Target, from the DNA polymerase-3 subunit alpha (Gram-positive type) of Bacteroidota: MICFIDFETSGIDVFKDYPIEFGAVLVDDKLNIIKEFHSFINPDRKRKISSAALKIHGLKKDDLVRMPNSKQVITSFFNEMGHDFKLAGWNISFDVVFLRKLAHQNSMMREYNKINYRHLDIQSISYLYNKMNKNLIDNNSLDNMCKIFNLNRKDKHNALDDAKLTFEIYKKIISTI

Starting design, a 74-residue minibinder: GFPLTLEEVSALIDYFEDEANALFVRGERAKNAGRLSPAGARRVQAELNEYYDILEALVKLFHAIEDDEERRRQ

Structure prediction before any mutation:
Amino acid sequence: MICFIDFETSGIDVFKDYPIEFGAVLVDDKLNIIKEFHSFINPDRKRKISSAALKIHGLKKDDLVRMPNSKQVITSFFNEMGHDFKLAGWNISFDVVFLRKLAHQNSMMREYNKINYRHLDIQSISYLYNKMNKNLIDNNSLDNMCKIFNLNRKDKHNALDDAKLTFEIYKKIISTI
Amino acid sequence: GFPLTLEEVSALIDYFEDEANALFVRGERAKNAGRLSPAGARRVQAELNEYYDILEALVKLFHAIEDDEERRRQ
């Protein structure tokens, strides 16, 4: 089984930034979605979050106060999704760092360490696909692969939607082999 | 003046967050064991919302004190 994940974060610096939203799609060996997970994350109620990051994610500062904290989110994730899968995503190394941080900060590394250590990076697979098909693309973005495969990406930034689109891209690429 | 110090508000935030988290974990455990009725689930959520109301007020107070202290240093 493969679990496609996506995080929305306060920024791109893995040392100082934190996750705000988490989306995941668990897919079986026949490429059927069997489970979905989606949650916003209140990373630290005493932390100030930049207005720019909140606007990008469509959130107000006060909205995060009522969101589940990182312990609640990682607890629910493992409870609902288990750990019998490999992780996949768009530039998966980025999302793995944030998932490991959540697990580590909340004493759930035992559960995290049961996940298959091998990851599947859909951005890298898409790069190879485009080279093999001689597609002329300046960048290998999620948006551009959605355009190539005629997949509709909503204007709203949603972690679950992006995890699903990453899976659809993977599914499209696999169908050409 | 504020009714509490930054340290006092911080401690209250930590206390109510721990209480909310313990309630959440108990609710999840009961749900997984098949021991959580729809009425029980609604009651758990109502109690969580009470904690979130308290936390919202404390967080607003925390940031108000923090902002005032920052202004006083300038």
């Amino acid at each position: 089984m493969i679990c496609f994940i996506d995080f929305e974060t306060s920024g791109i610096d893995v040392f100082k930034d934190y996750p705000i939203e988490f989306g995941a799609v668990l897919v079986d060996d026949k490429l059927n979605i069997i489970k979905e997970f989606h949650s916003f994350i209140n990373p630290d109620r005493k932390r100030k979050i930049s207005s720019a990051a909140l606007k990008i994610h469509g959130l107000k500062k006060d909205d995060l106060v009522r969101m589940p904290n990182s312990k609640q989110v990682i607890t629910s994730f493992f409870n609902e999704m288990g750990h019998d899968f490999k992780l996949a995503g768009w530039n998966i190394s980025f999302d793995v760092v944030f998932l490991r941080k959540l697990a580590h900060q909340n004493s759930m590394m035992r559960e995290y360490n049961k996940i298959n250590y091998r990851h599947l990076d859909i951005q890298s697979i898409s790069y190879l696909y485009n080279k093999m098909n001689k597609n002329l693309i300046d960048n290998n973005s999620l948006d551009n692969m959605c355009k190539i495969f005629n997949l509709n990406r909503k204007d709203k930034h949603n972690a679950l939607d992006d995890a699903k689109l990453t899976f659809e891209i993977y599914k499209k690429i696999i169908s050409t082999i | 003046g504020f009714p509490l110090t930054l340290e006092e508000v911080s401690a209250l935030i930590d206390y109510f967050e721990d209480e909310a988290n313990a309630l959440f974990v108990r609710g999840e455990r009961a749900k997984n064991a098949g021991r959580l009725s729809p009425a029980g689930a609604r009651r758990v959520q109502a109690e969580l919302n009470e904690y979130y109301d308290i936390l919202e007020a404390l967080v607003k107070l925390f940031h108000a004190i923090e902002d005032d202290e920052e202004r006083r240093r300038q």

The site on the target includes a positively charged loop, R45 to K48, and a mostly helical surface carrying V65, R66, N69, K71, Q72 and N79, with acidic D62 and E80 nearby. The binder lays two helices against it. All structures and shifts in binding described here are computed predictions, not experimental observations. Each mutant is compared with its parent, the best design so far.

## Mutant 1: positions 21, 28 and 56

Changing N to Q at position 21, E to L at position 28 and E to R at position 56 is expected to reduce affinity. In the parent, binder N21 rests against target K71, binder E28 hydrogen-bonds to target N79, and binder E56 forms a salt bridge with target R66. The mutant cannot be placed reliably on the target. An arginine facing R66 could be repelled, but the three changes cannot be judged separately.

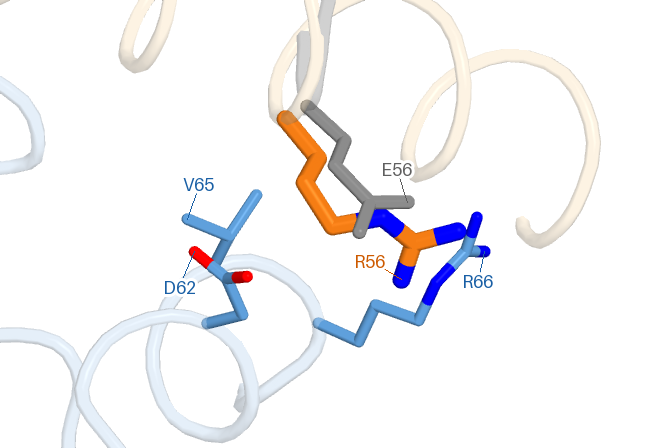
E to R at position 56, overlaid on the parent's pose near target D62, V65 and R66, with the old side chain gray, the new one orange and target residues blue. Throughout, dashed lines are the polar contacts of just the one model drawn; the discussion ignores those that don't recur across predictions.

## Mutant 2: positions 20, 28 and 52

With A to E at position 20, E to L at position 28 and Y to N at position 52, the design comes out ahead in the prediction. Binder A20 only grazes target Q72, whereas E20 makes a salt bridge with target R45. Binder L28 lies against target N79 in place of a hydrogen bond, and position 52 moves its hydrogen bond from target Q72 to R45. Binder E17 loses its packing with target R45 and its hydrogen bond to target N69. The new charge pair is a plausible contributor, though it is not tested alone here. All three changes carry forward.

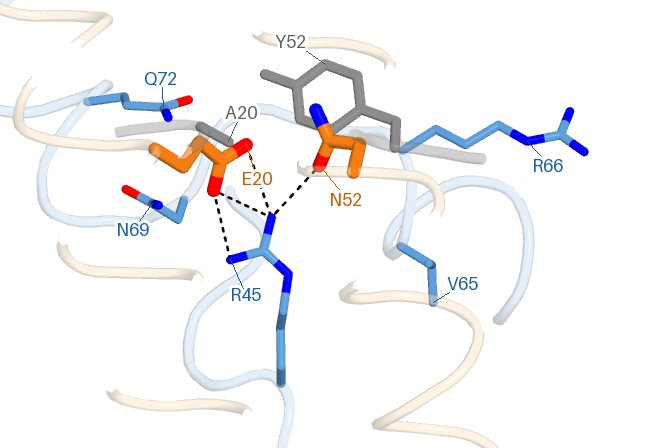
Y to N at position 52 and A to E at position 20, with target R45, R66 and Q72.

## Mutant 3: position 20

E to K at position 20 is expected to reduce affinity sharply. The parent's glutamate pairs with target R45, and with lysine no dependable binding arrangement emerges. The likely reason is that attraction has turned into repulsion.

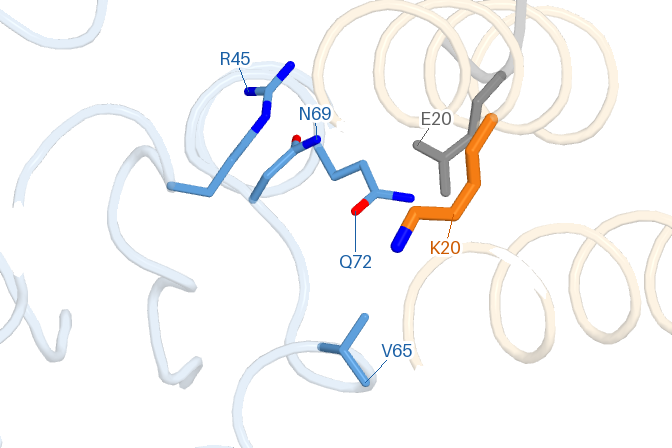
E to K at position 20, with target R45, V65, N69 and Q72.

## Mutant 4: position 52

N to L at position 52 is expected to enhance affinity greatly. The asparagine's hydrogen bond to target R45 gives way to leucine packing against target R66. Arginine has a hydrocarbon stem beneath its charged tip, which may explain why a nonpolar neighbor suits it.

Further along the second helix, binder V59 gains contact with target V65, binder H63 trades packing against target K46 for a hydrogen bond to its backbone, and binder L55 draws away from target R45. This mutant becomes the parent.

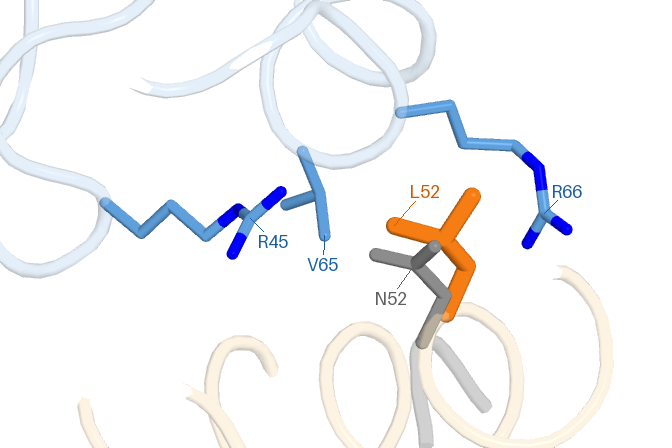
N to L at position 52, with target R45, V65 and R66.

## Mutant 5: positions 20, 55 and 63

The combination of E to M at position 20, L to F at position 55 and H to I at position 63 comes out far behind in the prediction. Binder M20 cannot keep the glutamate's salt bridge to target R45 or its hydrogen bond to target Q72. Binder I63 gives up the histidine's hold on target K46 and K48. The links from binder N21 to target Q72 and from binder D67 to target K48 also disappear. New packing, of binder F55 against target V65 and binder E56 against target R66, apparently cannot offset these losses.

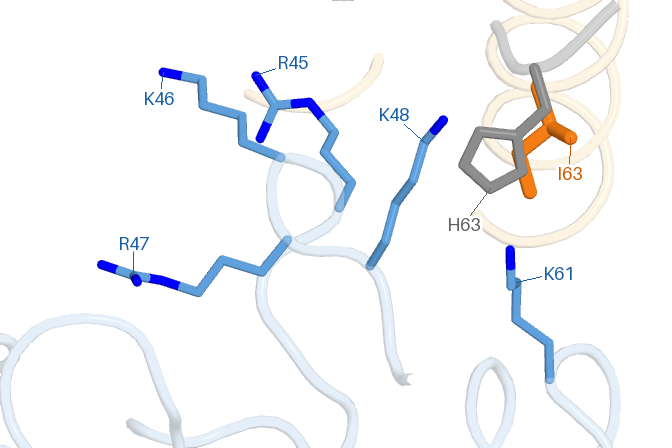
H to I at position 63, with target R45 to K48 and K61.

## Mutant 6: position 63

On its own, H to E at position 63 is expected to reduce affinity. The histidine hydrogen-bonds to the backbone of target K46 and leans on target K48, while the glutamate merely brushes target K61. Binder E70 gains a salt bridge with target K48, and binder L55 returns to target R45. Even beside a basic loop, added negative charge seems a poor substitute for the histidine's fit.

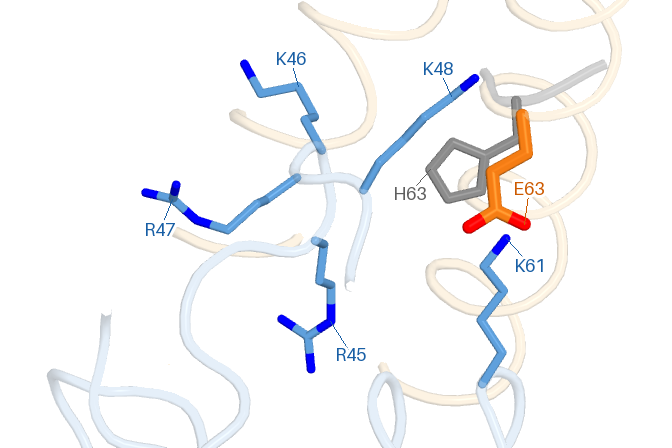
H to E at position 63, with target K46, K48 and K61.

## Mutant 7: position 56

The prediction puts E to M at position 56 behind the parent. Methionine packs against target V65 and R66 but cannot form the glutamate's salt bridge with R66. Binder V59 also loses touch with target V65, while binder L55 regains target R45. Charge pairing appears to be worth more here than nonpolar contact.

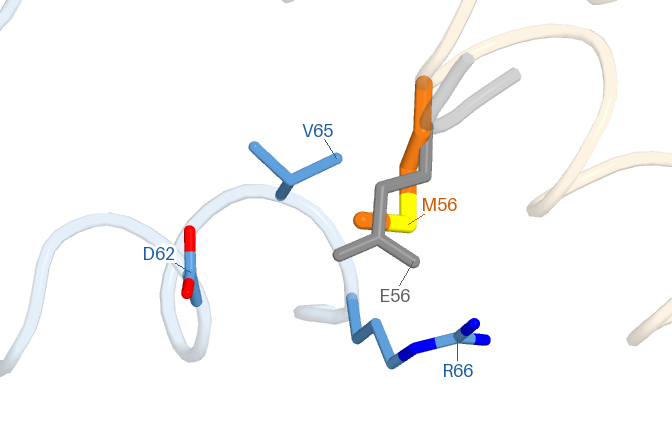
E to M at position 56, with target D62, V65 and R66.

## Mutant 8: position 63

H to D at position 63 comes out behind in the prediction. Aspartate forms a salt bridge with target K61, and binder L55 settles against target R45, but the histidine's contacts with target K46 and K48 are gone. A new salt bridge must be weighed against whatever it replaces.

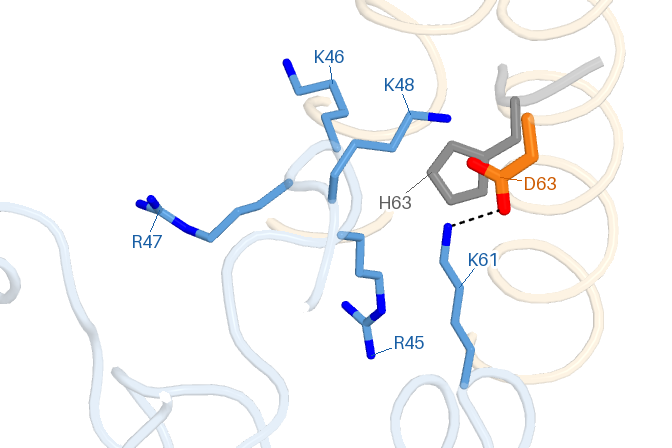
H to D at position 63, with target K46, K48 and K61.

## Mutant 9: position 63

Reduced affinity is expected from H to Q at position 63. Glutamine is neutral and can form hydrogen bonds, yet it only skims target K61 and keeps neither histidine contact. Binder L55 again meets target R45. Negative charge alone therefore cannot explain the results at this position, and the histidine ring's shape and bonding geometry probably matter.

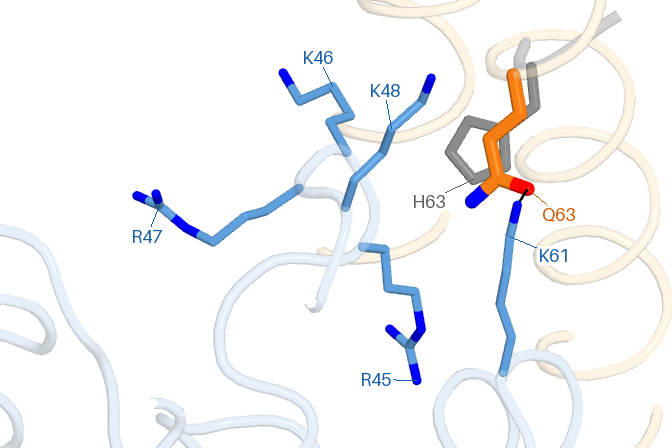
H to Q at position 63, with target K46, K48 and K61.

## Mutant 10: positions 10, 20 and 55

Together, S to R at position 10, E to D at position 20 and L to D at position 55 are expected to reduce affinity greatly. In the parent, binder S10 hydrogen-bonds to target K46, binder E20 engages target R45 and Q72, and binder L55 makes only glancing contact. The mutant yields no trustworthy complex, so explanations are tentative. Arginine may repel target K46, the shorter acid at position 20 may not reach its partners, or aspartate may destabilize the helices.

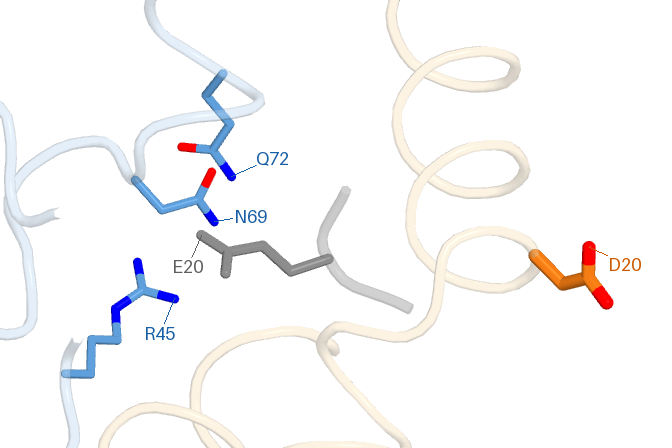
E to D at position 20, overlaid on the parent's pose near target R45, N69 and Q72.

## Mutant 11: position 28

L to E at position 28, which restores the starting residue, is expected to enhance affinity. The leucine lies against target N79, while the glutamate lies against target T75, close to the like charge of target E80. These contacts do not readily explain the gain. The result does suggest that leucine was a passenger in mutant 2, although the surrounding design has since changed. E28 is kept in the new parent.

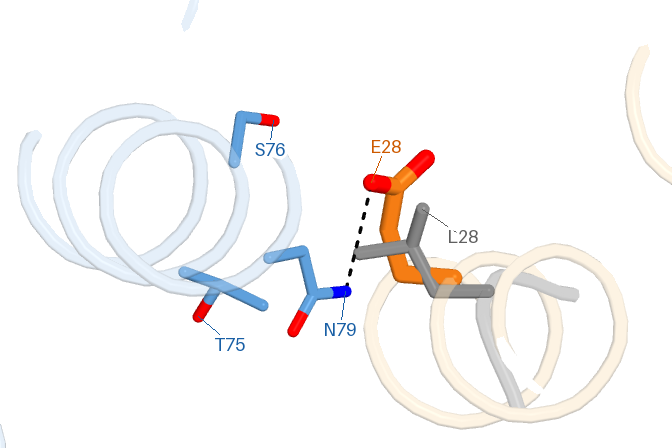
L to E at position 28, with target T75, S76 and N79.

## Mutant 12: position 53

With D to H at position 53, the design falls far behind in the prediction. The aspartate forms a salt bridge with target R66, whereas histidine finds no lasting partner on the target. Binder E56 pairs with the same arginine in the parent, but that does not seem to make D53 dispensable.

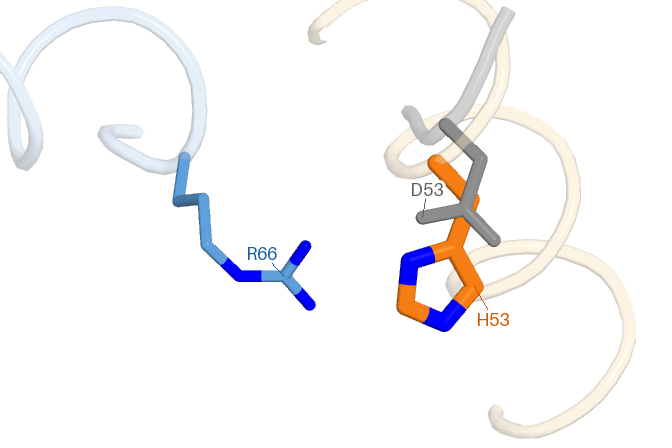
D to H at position 53, with target R66.

## Mutant 13: positions 20, 28 and 62

Changing E to L at position 20, E to Q at position 28 and F to Y at position 62 is expected to reduce affinity sharply. The parent's residues contact target R45 and Q72, target T75 and target K46, respectively. The mutant's placement is too uncertain to assign new contacts. Losing the acid at position 20 would fit mutant 3, but the other changes may share the blame.

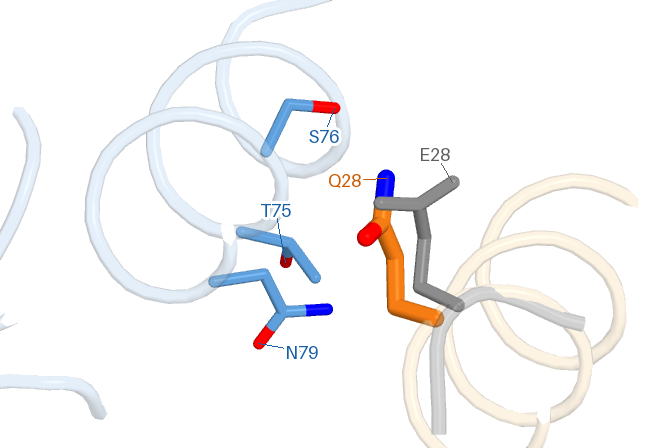
E to Q at position 28, overlaid on the parent's pose near target T75, S76 and N79.

## Mutant 14: position 56

E to A at position 56 comes out behind in the prediction. In this parent, the glutamate packs against target V65 and R66 as well as pairing with the arginine's charge. Alanine scarcely reaches V65. Read alongside the methionine mutant, this suggests that the position is best served by a side chain offering charge as well as reach.

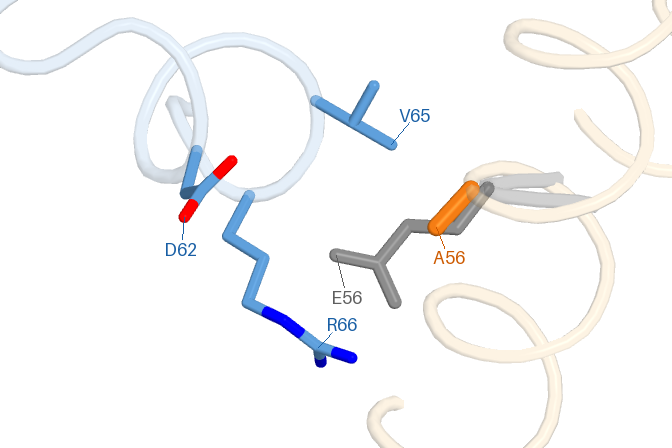
E to A at position 56, with target D62, V65 and R66.

## Mutant 15: position 52

For L to Q at position 52, a large reduction in affinity is expected. Glutamine retains little of the leucine's contact with target R66. Binder V59 leaves target V65, and binder H63 goes from bonding with the backbone of target K46 to simply resting against that residue, undoing the gains of mutant 4. Binder L55 regains target R45 and binder E66 pairs with target K48, apparently without compensating. Leucine may help seat the whole second helix.

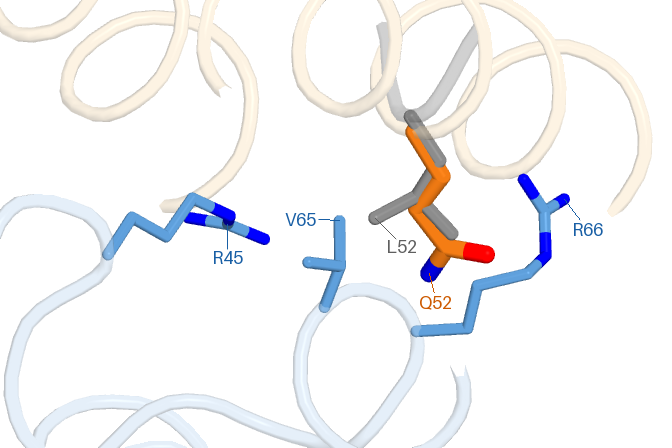
L to Q at position 52, with target R45, V65 and R66.

## Mutant 16: positions 52, 59 and 63

A mutant with L to Y at position 52, V to L at position 59 and H to E at position 63 comes out far behind in the prediction. Binder Y52 still lies against target R66, and binder L59 keeps target R45 but loses target V65. Binder E63 exchanges the histidine's loop contacts for a salt bridge with target K61. That change is unfavorable alone in mutant 6, so the cost of the two larger side chains remains unknown.

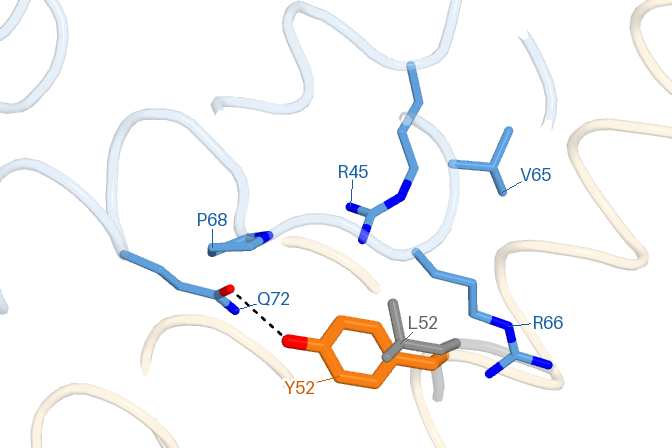
L to Y at position 52, with target R45, V65, R66, P68 and Q72.

## The resulting design

The best design overall is mutant 11, which comes out far ahead of the start in the prediction and has a confidently modelled interface. Its net changes are A to E at position 20 and Y to L at position 52.

Final sequence: GFPLTLEEVSALIDYFEDEENALFVRGERAKNAGRLSPAGARRVQAELNEYLDILEALVKLFHAIEDDEERRRQ

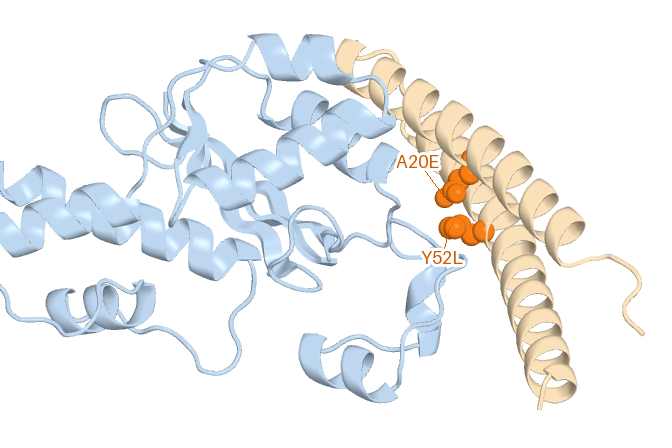
The final complex, with the target pale blue, the binder pale orange and side chains that differ from the start as orange spheres.

## What this target wants

The predictions favor acidic binder residues facing the target's arginines: E20 toward R45, and D53 and E56 toward R66. They favor nonpolar leucine over asparagine or glutamine at position 52, against target R66. At position 63 they prefer histidine, which bonds to the backbone of target K46 and rests on target K48. Glutamate is preferred to leucine at position 28, for unclear reasons.

Binder S10, I13, D14, E17, V59, F62 and D67 complete the modelled contact with the basic loop, while binder N21 and F24 meet the surface around target Q72. None of these is tested alone.

The predictions argue against a positive charge at position 20, removing the acids at positions 53 and 56, and trading H63 for an acid or glutamine. Although the site is strongly basic, negative charge appears to help only in particular places, and not where it displaces a well-fitted side chain.